Reading a kinase-binding minibinder one side chain at a time

The target, a serine/threonine protein kinase sequence from Gouania willdenowi: MNCYTVLELVGEDSFGCVHRGRNKHTSQVVALKFIKKRGLSQAELKELKKEINIMTGLKHHNIVQLYDSFETQSEVVIVTEIVKEQLFHILEQNKSLPETLVQNIACQLVSALYYLHSNHIIHCDLKLQNILLGKGGVVKLCDFG

The starting binder, a 69-residue miniprotein: PPSDFLIVFRFLLQLSGLGDVSIDEYEEEAEEDEKELRKLADEGNEEAYKKYAQKALSKLLKKAKKKKQ

Modelled complex:
């Protein structure tokens, strides 16, 4: 809520936007995802809050960590670790990738998928857009269902 | 299930310019050691899950390189 400084926009879609943010108390840099309530039915909002609750319990090296969530009158705000790039965008901009990099990315995705399935989480729309690439080549999944 | 990462591998290979592959052909050509790994993975064995995925990726990469020629 008022614990975060909202910084520059880093992405947006039809449901809302993502800003870089900073925790005012710890100075930790975070991603702030703002999801507009106006575009959601009561059932959709209930499902969103249920998914946030599930994500709060997940901890894995290859899964975007949820730090916090809160609600304003107009928006649901999700606070996560910040990850710079969507893998989909990197792949679209490049004609080829070294095979060893592809293998490394794939192994990390398998680890994340095993963790999710072991916790009875079905990633119904497993998409390359939900795969992020962070510092040191660490692959992160986001937007679980 | 192990089929989820096969779908992701196909998209990763296609978008990275390494080629397009058929998951159906891959599954039809499975060797006996792969079938055993798949069975163990379906039962929740973590090591088998990872080994099966590694073998699957290796074979899909070979298929993609062959087609790209």
């Amino acid at each position: 809520m008022n614990c975060y400084t909202v910084l520059e926009l880093v992405g947006e879609d039809s449901f809302g936007c993502v800003h870089r943010g900073r925790n005012k108390h710890t100075s930790q840099v975070v991603a702030l995802k703002f999801i507009k309530k106006r575009g959601l039915s009561q059932a959709e909002l209930k499902e969103l809050k249920k998914e946030i609750n599930i994500m709060t319990g997940l901890k894995h090296h290859n899964i975007v960590q949820l730090y916090d969530s809160f609600e304003t009158q107009s928006e649901v705000v999700i606070v996560t670790e910040i990850v710079k790039e969507q893998l989909f965008h990197i792949l679209e901009q490049n004609k080829s990738l070294p095979e060893t990099l592809v293998q490394n990315i794939a192994c990390q995705l398998v680890s994340a998928l095993y963790y999710l399935h072991s916790n009875h989480i079905i990633h119904c729309d497993l998409k390359l857009q939900n795969i992020l690439l962070g510092k040191g080549g660490v692959v992160k999944l986001c937007d679980f269902g | 299930p192990p089929s989820d990462f096969l779908i992701v591998f196909r998209f990763l290979l296609q978008l990275s310019g390494l080629g397009d592959v058929s998951i159906d052909e891959y599954e039809e050509e499975a060797e006996e050691d792969e079938k055993e790994l798949r069975k163990l993975a379906d039962e929740g064995n973590e090591e088998a899950y990872k080994k099966y995925a590694q073998k699957a990726l290796s074979k899909l990469l070979k298929k993609a390189k062959k087609k790209k020629q």

The site is a largely hydrophobic helical surface around target A106, V110 and Y114, with loops nearby. Binder helix 1 lies against it, and helix 3 runs alongside. Residues numbered up to 69 are the binder's; higher numbers are the target's. Every structure and outcome here comes from computation, not measurement. Each trial is compared with the incumbent, the best design so far.

Q: What does G19A do to a binder loop position with no steady target contact?

A: Predicted affinity falls, and the mutant cannot be placed confidently on the target. Contacts offer no explanation, though the loop may need a backbone shape that glycine adopts more easily. The starting design stays.

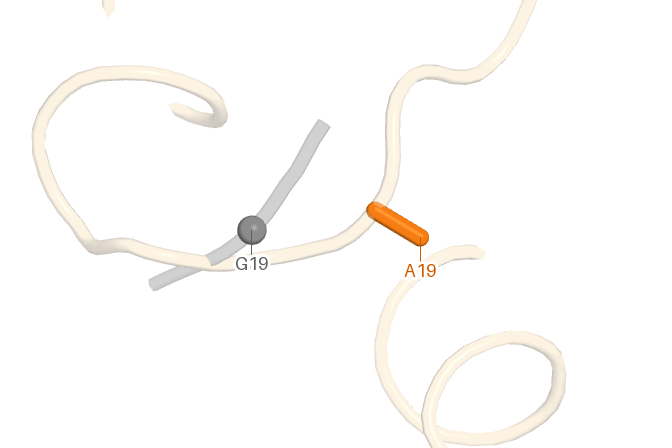
G19A, with no target residue near enough to draw; close-ups show old side chains gray, new ones orange and target residues blue. Only one of the repeated predictions is pictured each time, with dashes for its possible hydrogen bonds; some don't hold up in repeat predictions, and the text doesn't count them.

Q: Helix 1 residue D4 grazes target L126. What about D4E?

A: It is predicted to be neutral and is not kept. Glutamate brushes L113, I122 and H123, while F11 loses L128. The same charge on a longer arm seems to add little.

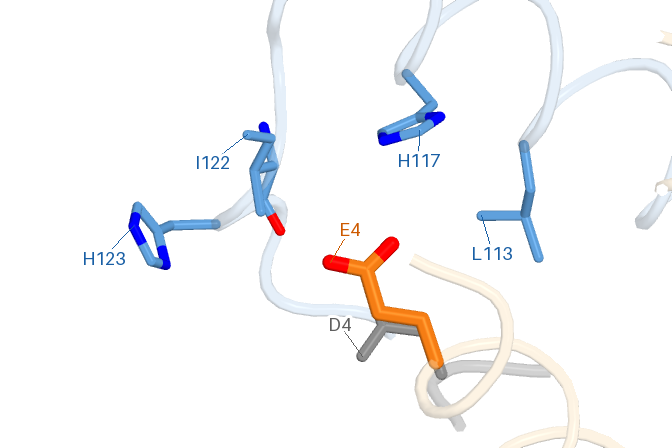
D4E with target L113, H117, I122 and H123.

Q: In helix 1, F5 rests on target V110, while S16 touches L97 and shares a backbone hydrogen bond with it. How does F5L/S16A fare?

A: Predicted affinity rises sharply, making this the incumbent. L5 reaches both V110 and L113, D4 gains L113, and V8 gains L109 and L113. A16 only skims S96, L97 and V102, without the hydrogen bond. Smaller side chains may let the helix settle closer, but neither mutation can be credited alone.

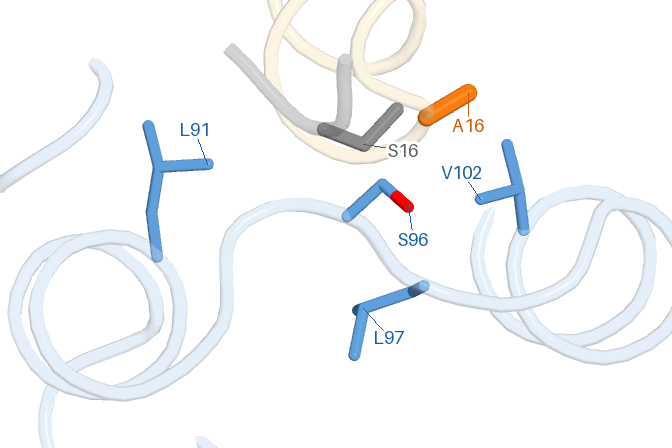
S16A with target L91, S96, L97 and V102.

Q: Y49M/L61W alters helix 3, where Y49 lies against target V110, Y114 and H117, and L61 against E99. What follows?

A: The pair comes out far behind in the prediction and is dropped. M49 misses H117, and although W61 spreads over P98, E99 and V102, D4 and V8 lose contacts. Removing the tyrosine ring or adding tryptophan's bulk could each unseat helix 1.

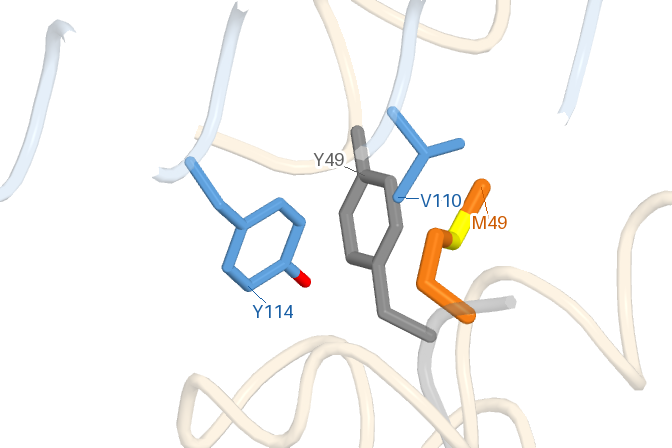
Y49M with target V110 and Y114, the old binder laid onto the new pose.

Q: D4 now touches target L113 and L126. L15, further along helix 1, meets L87 and L91 and hydrogen-bonds to L97 through the backbone. What happens with D4V/L15I?

A: The model finds it much less likely to bind, so the incumbent stands. V4 holds only L113; I15 touches L91 and L97 but loses L87 and the hydrogen bond. Both new residues branch at the beta carbon, which may sit poorly in this helix.

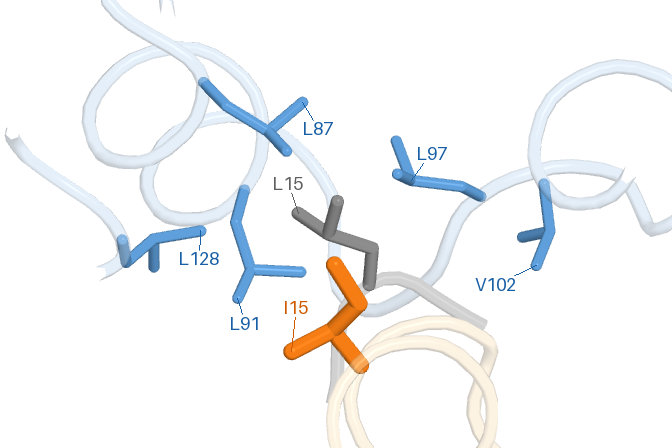
L15I with target L87, L91, L97, V102 and L128.

Q: Next is L5P/L12M in helix 1. L5 covers target V110 and L113, and L12 covers I105, A106 and L109. How does it compare?

A: Predicted affinity falls steeply, and neither mutation is kept. P5 loses L113, as do D4 and V8, while M12 trades L109 for V102. Proline may distort the start of the helix, though methionine could share the blame.

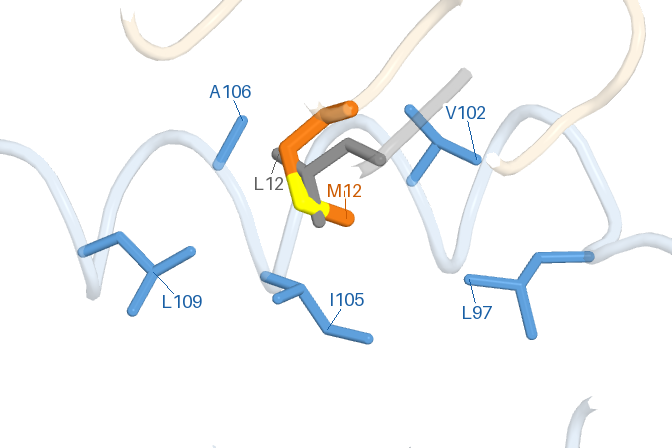
L12M with target L97, V102, I105, A106 and L109.

Q: And L5I/F9Y, changing that same leucine and, one turn along, the phenylalanine against target A106 and V110?

A: This is predicted to be deleterious and is set aside. I5 makes only glancing contact with V110 and L113, whereas Y9 retains phenylalanine's partners. Isoleucine's shape may fit less snugly, or the added hydroxyl may be unwelcome on a nonpolar surface.

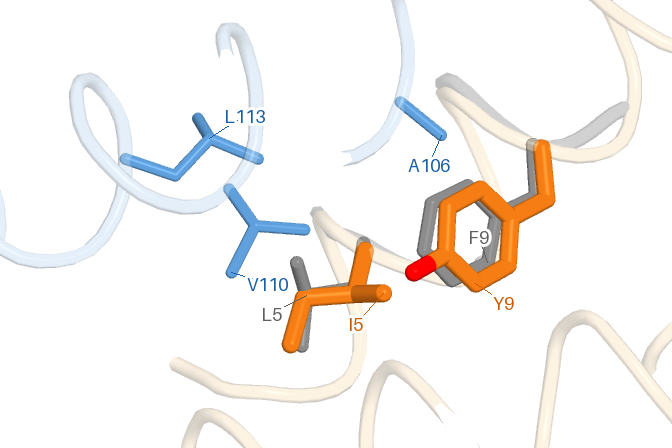
F9Y and L5I with target A106, V110 and L113.

Q: E46, in helix 3, leans on target Y114. What is the effect of reversing its charge with E46K?

A: The prediction hardly moves, and E46 stays. Lysine leans on Y114 too, suggesting that this contact uses the side chain's carbon stem more than its charge.

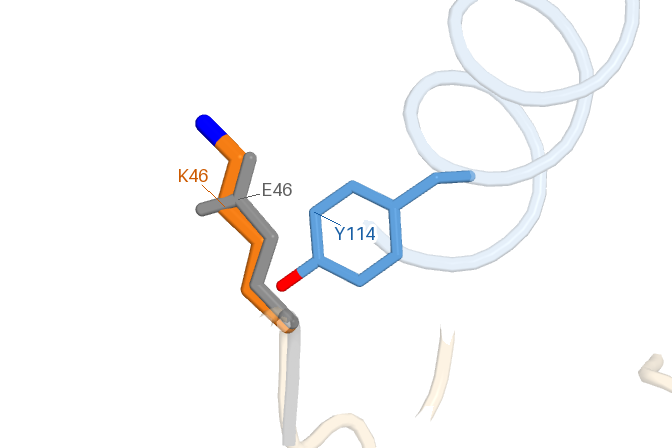
E46K with target Y114.

Q: L5Y/L61I replaces the leucine on target V110 and L113 and the one on E99. Where does it land?

A: It lands far behind in the prediction and is discarded. Both new residues keep those partners, but D4 loses L113 and L126, and F9 loses V110. A ring at position 5 may prop the helix away, consistent with the earlier F5L/S16A result, although L61I could also contribute.

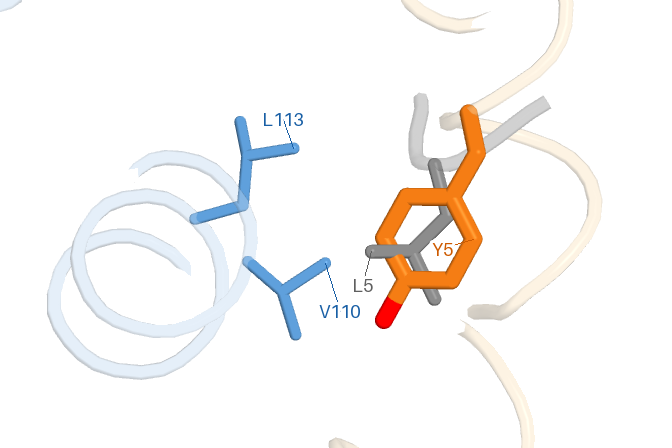
L5Y with target V110 and L113.

Q: D4R/L15K puts positive charges where D4 meets target L113 and L126, and where L15 meets L87, L91 and L97. What is the result?

A: Binding becomes far less likely, by the model, and the incumbent holds. No reliable pose emerges, so new contacts cannot be read. Burying lysine among leucines would be costly, and reversing the charge at position 4 may add to that.

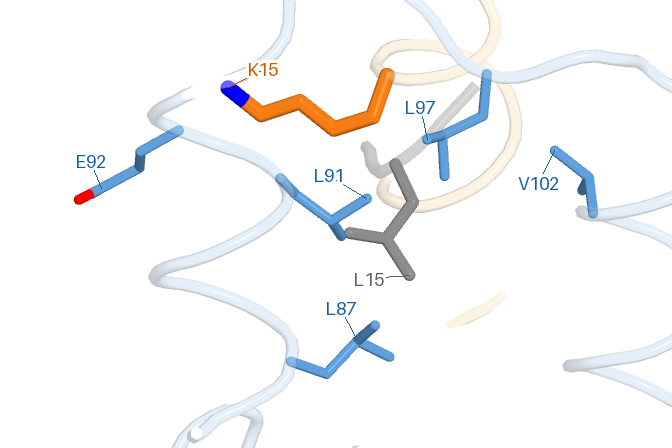
L15K with target L87, L91, E92, L97 and V102.

Q: R38, in helix 2, has no lasting contact with the target. What does R38I do?

A: Predicted affinity rises, and R38I is carried forward. I38 nestles against H117 and I122, and the pose shifts. D4 now hydrogen-bonds to the backbone of H123 and C124, while L5 gives up V110. A compact hydrophobic side chain probably suits this patch better than a flexible, charged one.

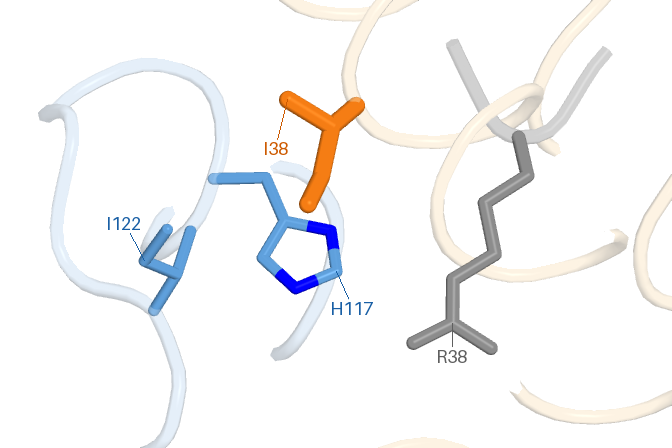
R38I with target H117 and I122, the old binder laid onto the new pose.

Q: Q14 in helix 1 brushes target L91 and L128, and Q54 in helix 3 hydrogen-bonds to Q103. How does Q14E/Q54M do?

A: The pair is level with the incumbent in the prediction and is not adopted. E14 grazes K95 and L128, while M54 lies against A106, C107 and V110. Nonpolar packing may roughly repay the lost hydrogen bond.

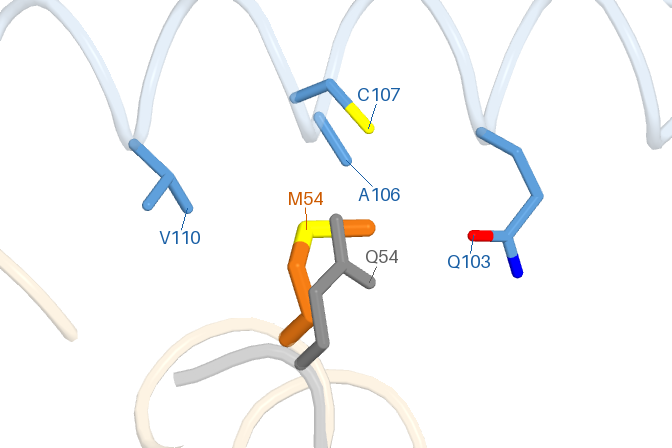
Q54M with target Q103, A106, C107 and V110.

Q: What about Q14E/N45D, pairing the same mutation beside target L91 and L128 with one at a loop residue that skims Y114?

A: This combination is predicted to be strongly deleterious and is dropped. E14 and D45 make only faint contact, with L91 and Y114 respectively, and D4 swaps its hydrogen bonds to H123 and C124 for one to H117. Since Q14E was tolerated alongside Q54M, suspicion falls on N45D, perhaps for putting another negative charge beside E46. However, Q54M could have masked a cost of Q14E.

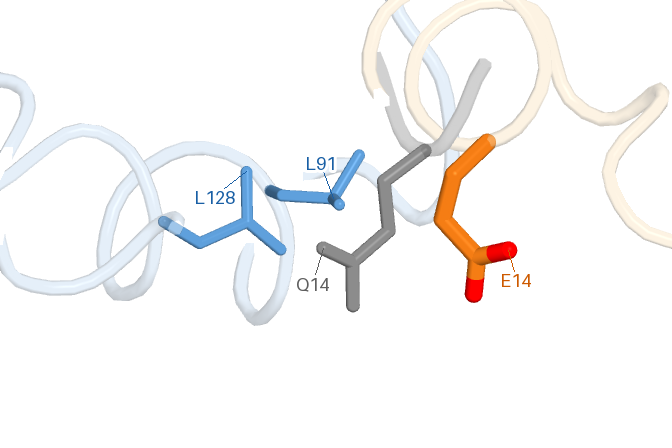
Q14E with target L91 and L128.

Q: I7, in helix 1, sits against target L126 and K127. How does I7Q compare?

A: Predicted affinity is essentially unchanged, so the incumbent remains. Q7 lightly touches D125 and L126; D4 gains a hydrogen bond to H117, and L12 exchanges I105 and L109 for V102. Position 7 seems peripheral enough to accept a polar residue.

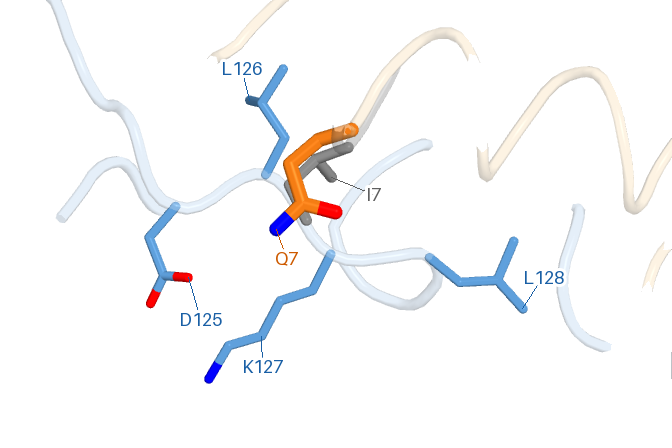
I7Q with target D125, L126, K127 and L128.

Q: I7Q/F11I repeats that mutation beside target L126 and K127 and also replaces F11, which touches L87, L109, L128 and I131. What comes of it?

A: It comes out ahead in the prediction, and both mutations join the incumbent. Q7 rests on L126, I11 fits against L126, K127, L128 and I131, and P1 gains H123. Because I7Q alone is neutral, the gain points to F11I, at least alongside Q7. The smaller side chain may follow this target loop better than a rigid ring.

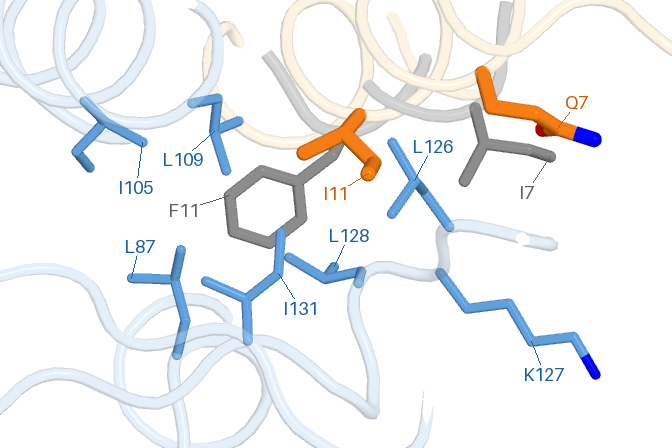
F11I and I7Q with target L87, I105, L109, L126, K127, L128 and I131.

Q: A41, in helix 2, touches target Y114 and H117. Y49 spans V110, L113, Y114 and H117, hydrogen-bonding to the histidine. What does A41V/Y49V do?

A: Predicted affinity drops heavily, and the pair is not kept. V49 has no stable target contact, V41 retains only Y114, and E34 also loses H117. Valine is probably too short to replace tyrosine, and may be too bulky to replace alanine.

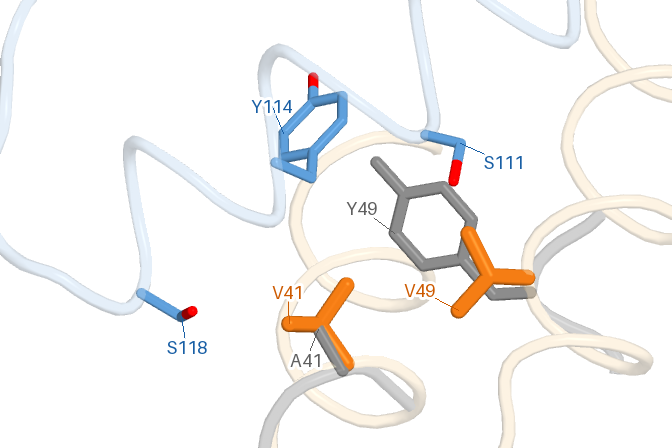
Y49V and A41V with target S111, Y114 and S118, the old binder laid onto the new pose.

The best design overall carries F5L/I7Q/F11I/S16A/R38I. It has a confidently modelled interface and is far ahead of the start in the prediction.

Its sequence: PPSDLLQVFRILLQLAGLGDVSIDEYEEEAEEDEKELIKLADEGNEEAYKKYAQKALSKLLKKAKKKKQ

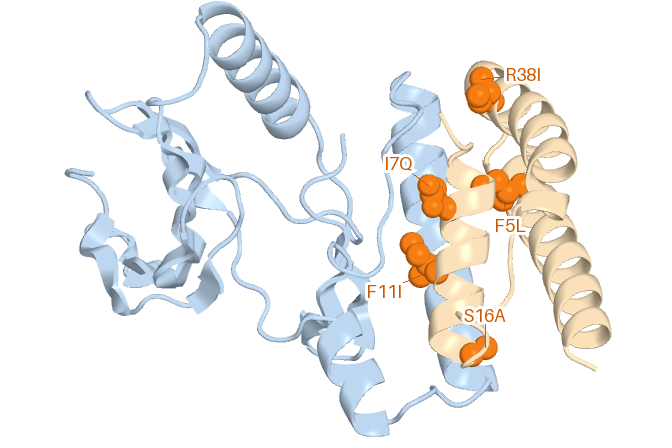
The final complex, target pale blue and binder pale orange, with side chains that differ from the start as orange spheres.

For this target, the predictions favor mid-sized aliphatic side chains along helix 1: isoleucine at 11 against target L126 to L128 and I131, leucine at 12 over A106, and leucine at 15 among L87, L97, V102 and I105, with its backbone bonded to L97. Leucine is also preferred at 5, though only tested in paired changes and no longer a steady contact in the final pose. Around target Y114 and H117, they favor isoleucine at 38, a small alanine at 41 and tyrosine at 49, while D4 supplies hydrogen bonds to H117 and the H123 and C124 backbone.

Positions 7 and 46 appear tolerant. The predictions argue against replacing G19 with alanine and, on the weaker evidence of paired mutations, against proline or aromatic rings at 5, charge or beta branching at 15, aspartate at 45, and giving up the tyrosine at 49.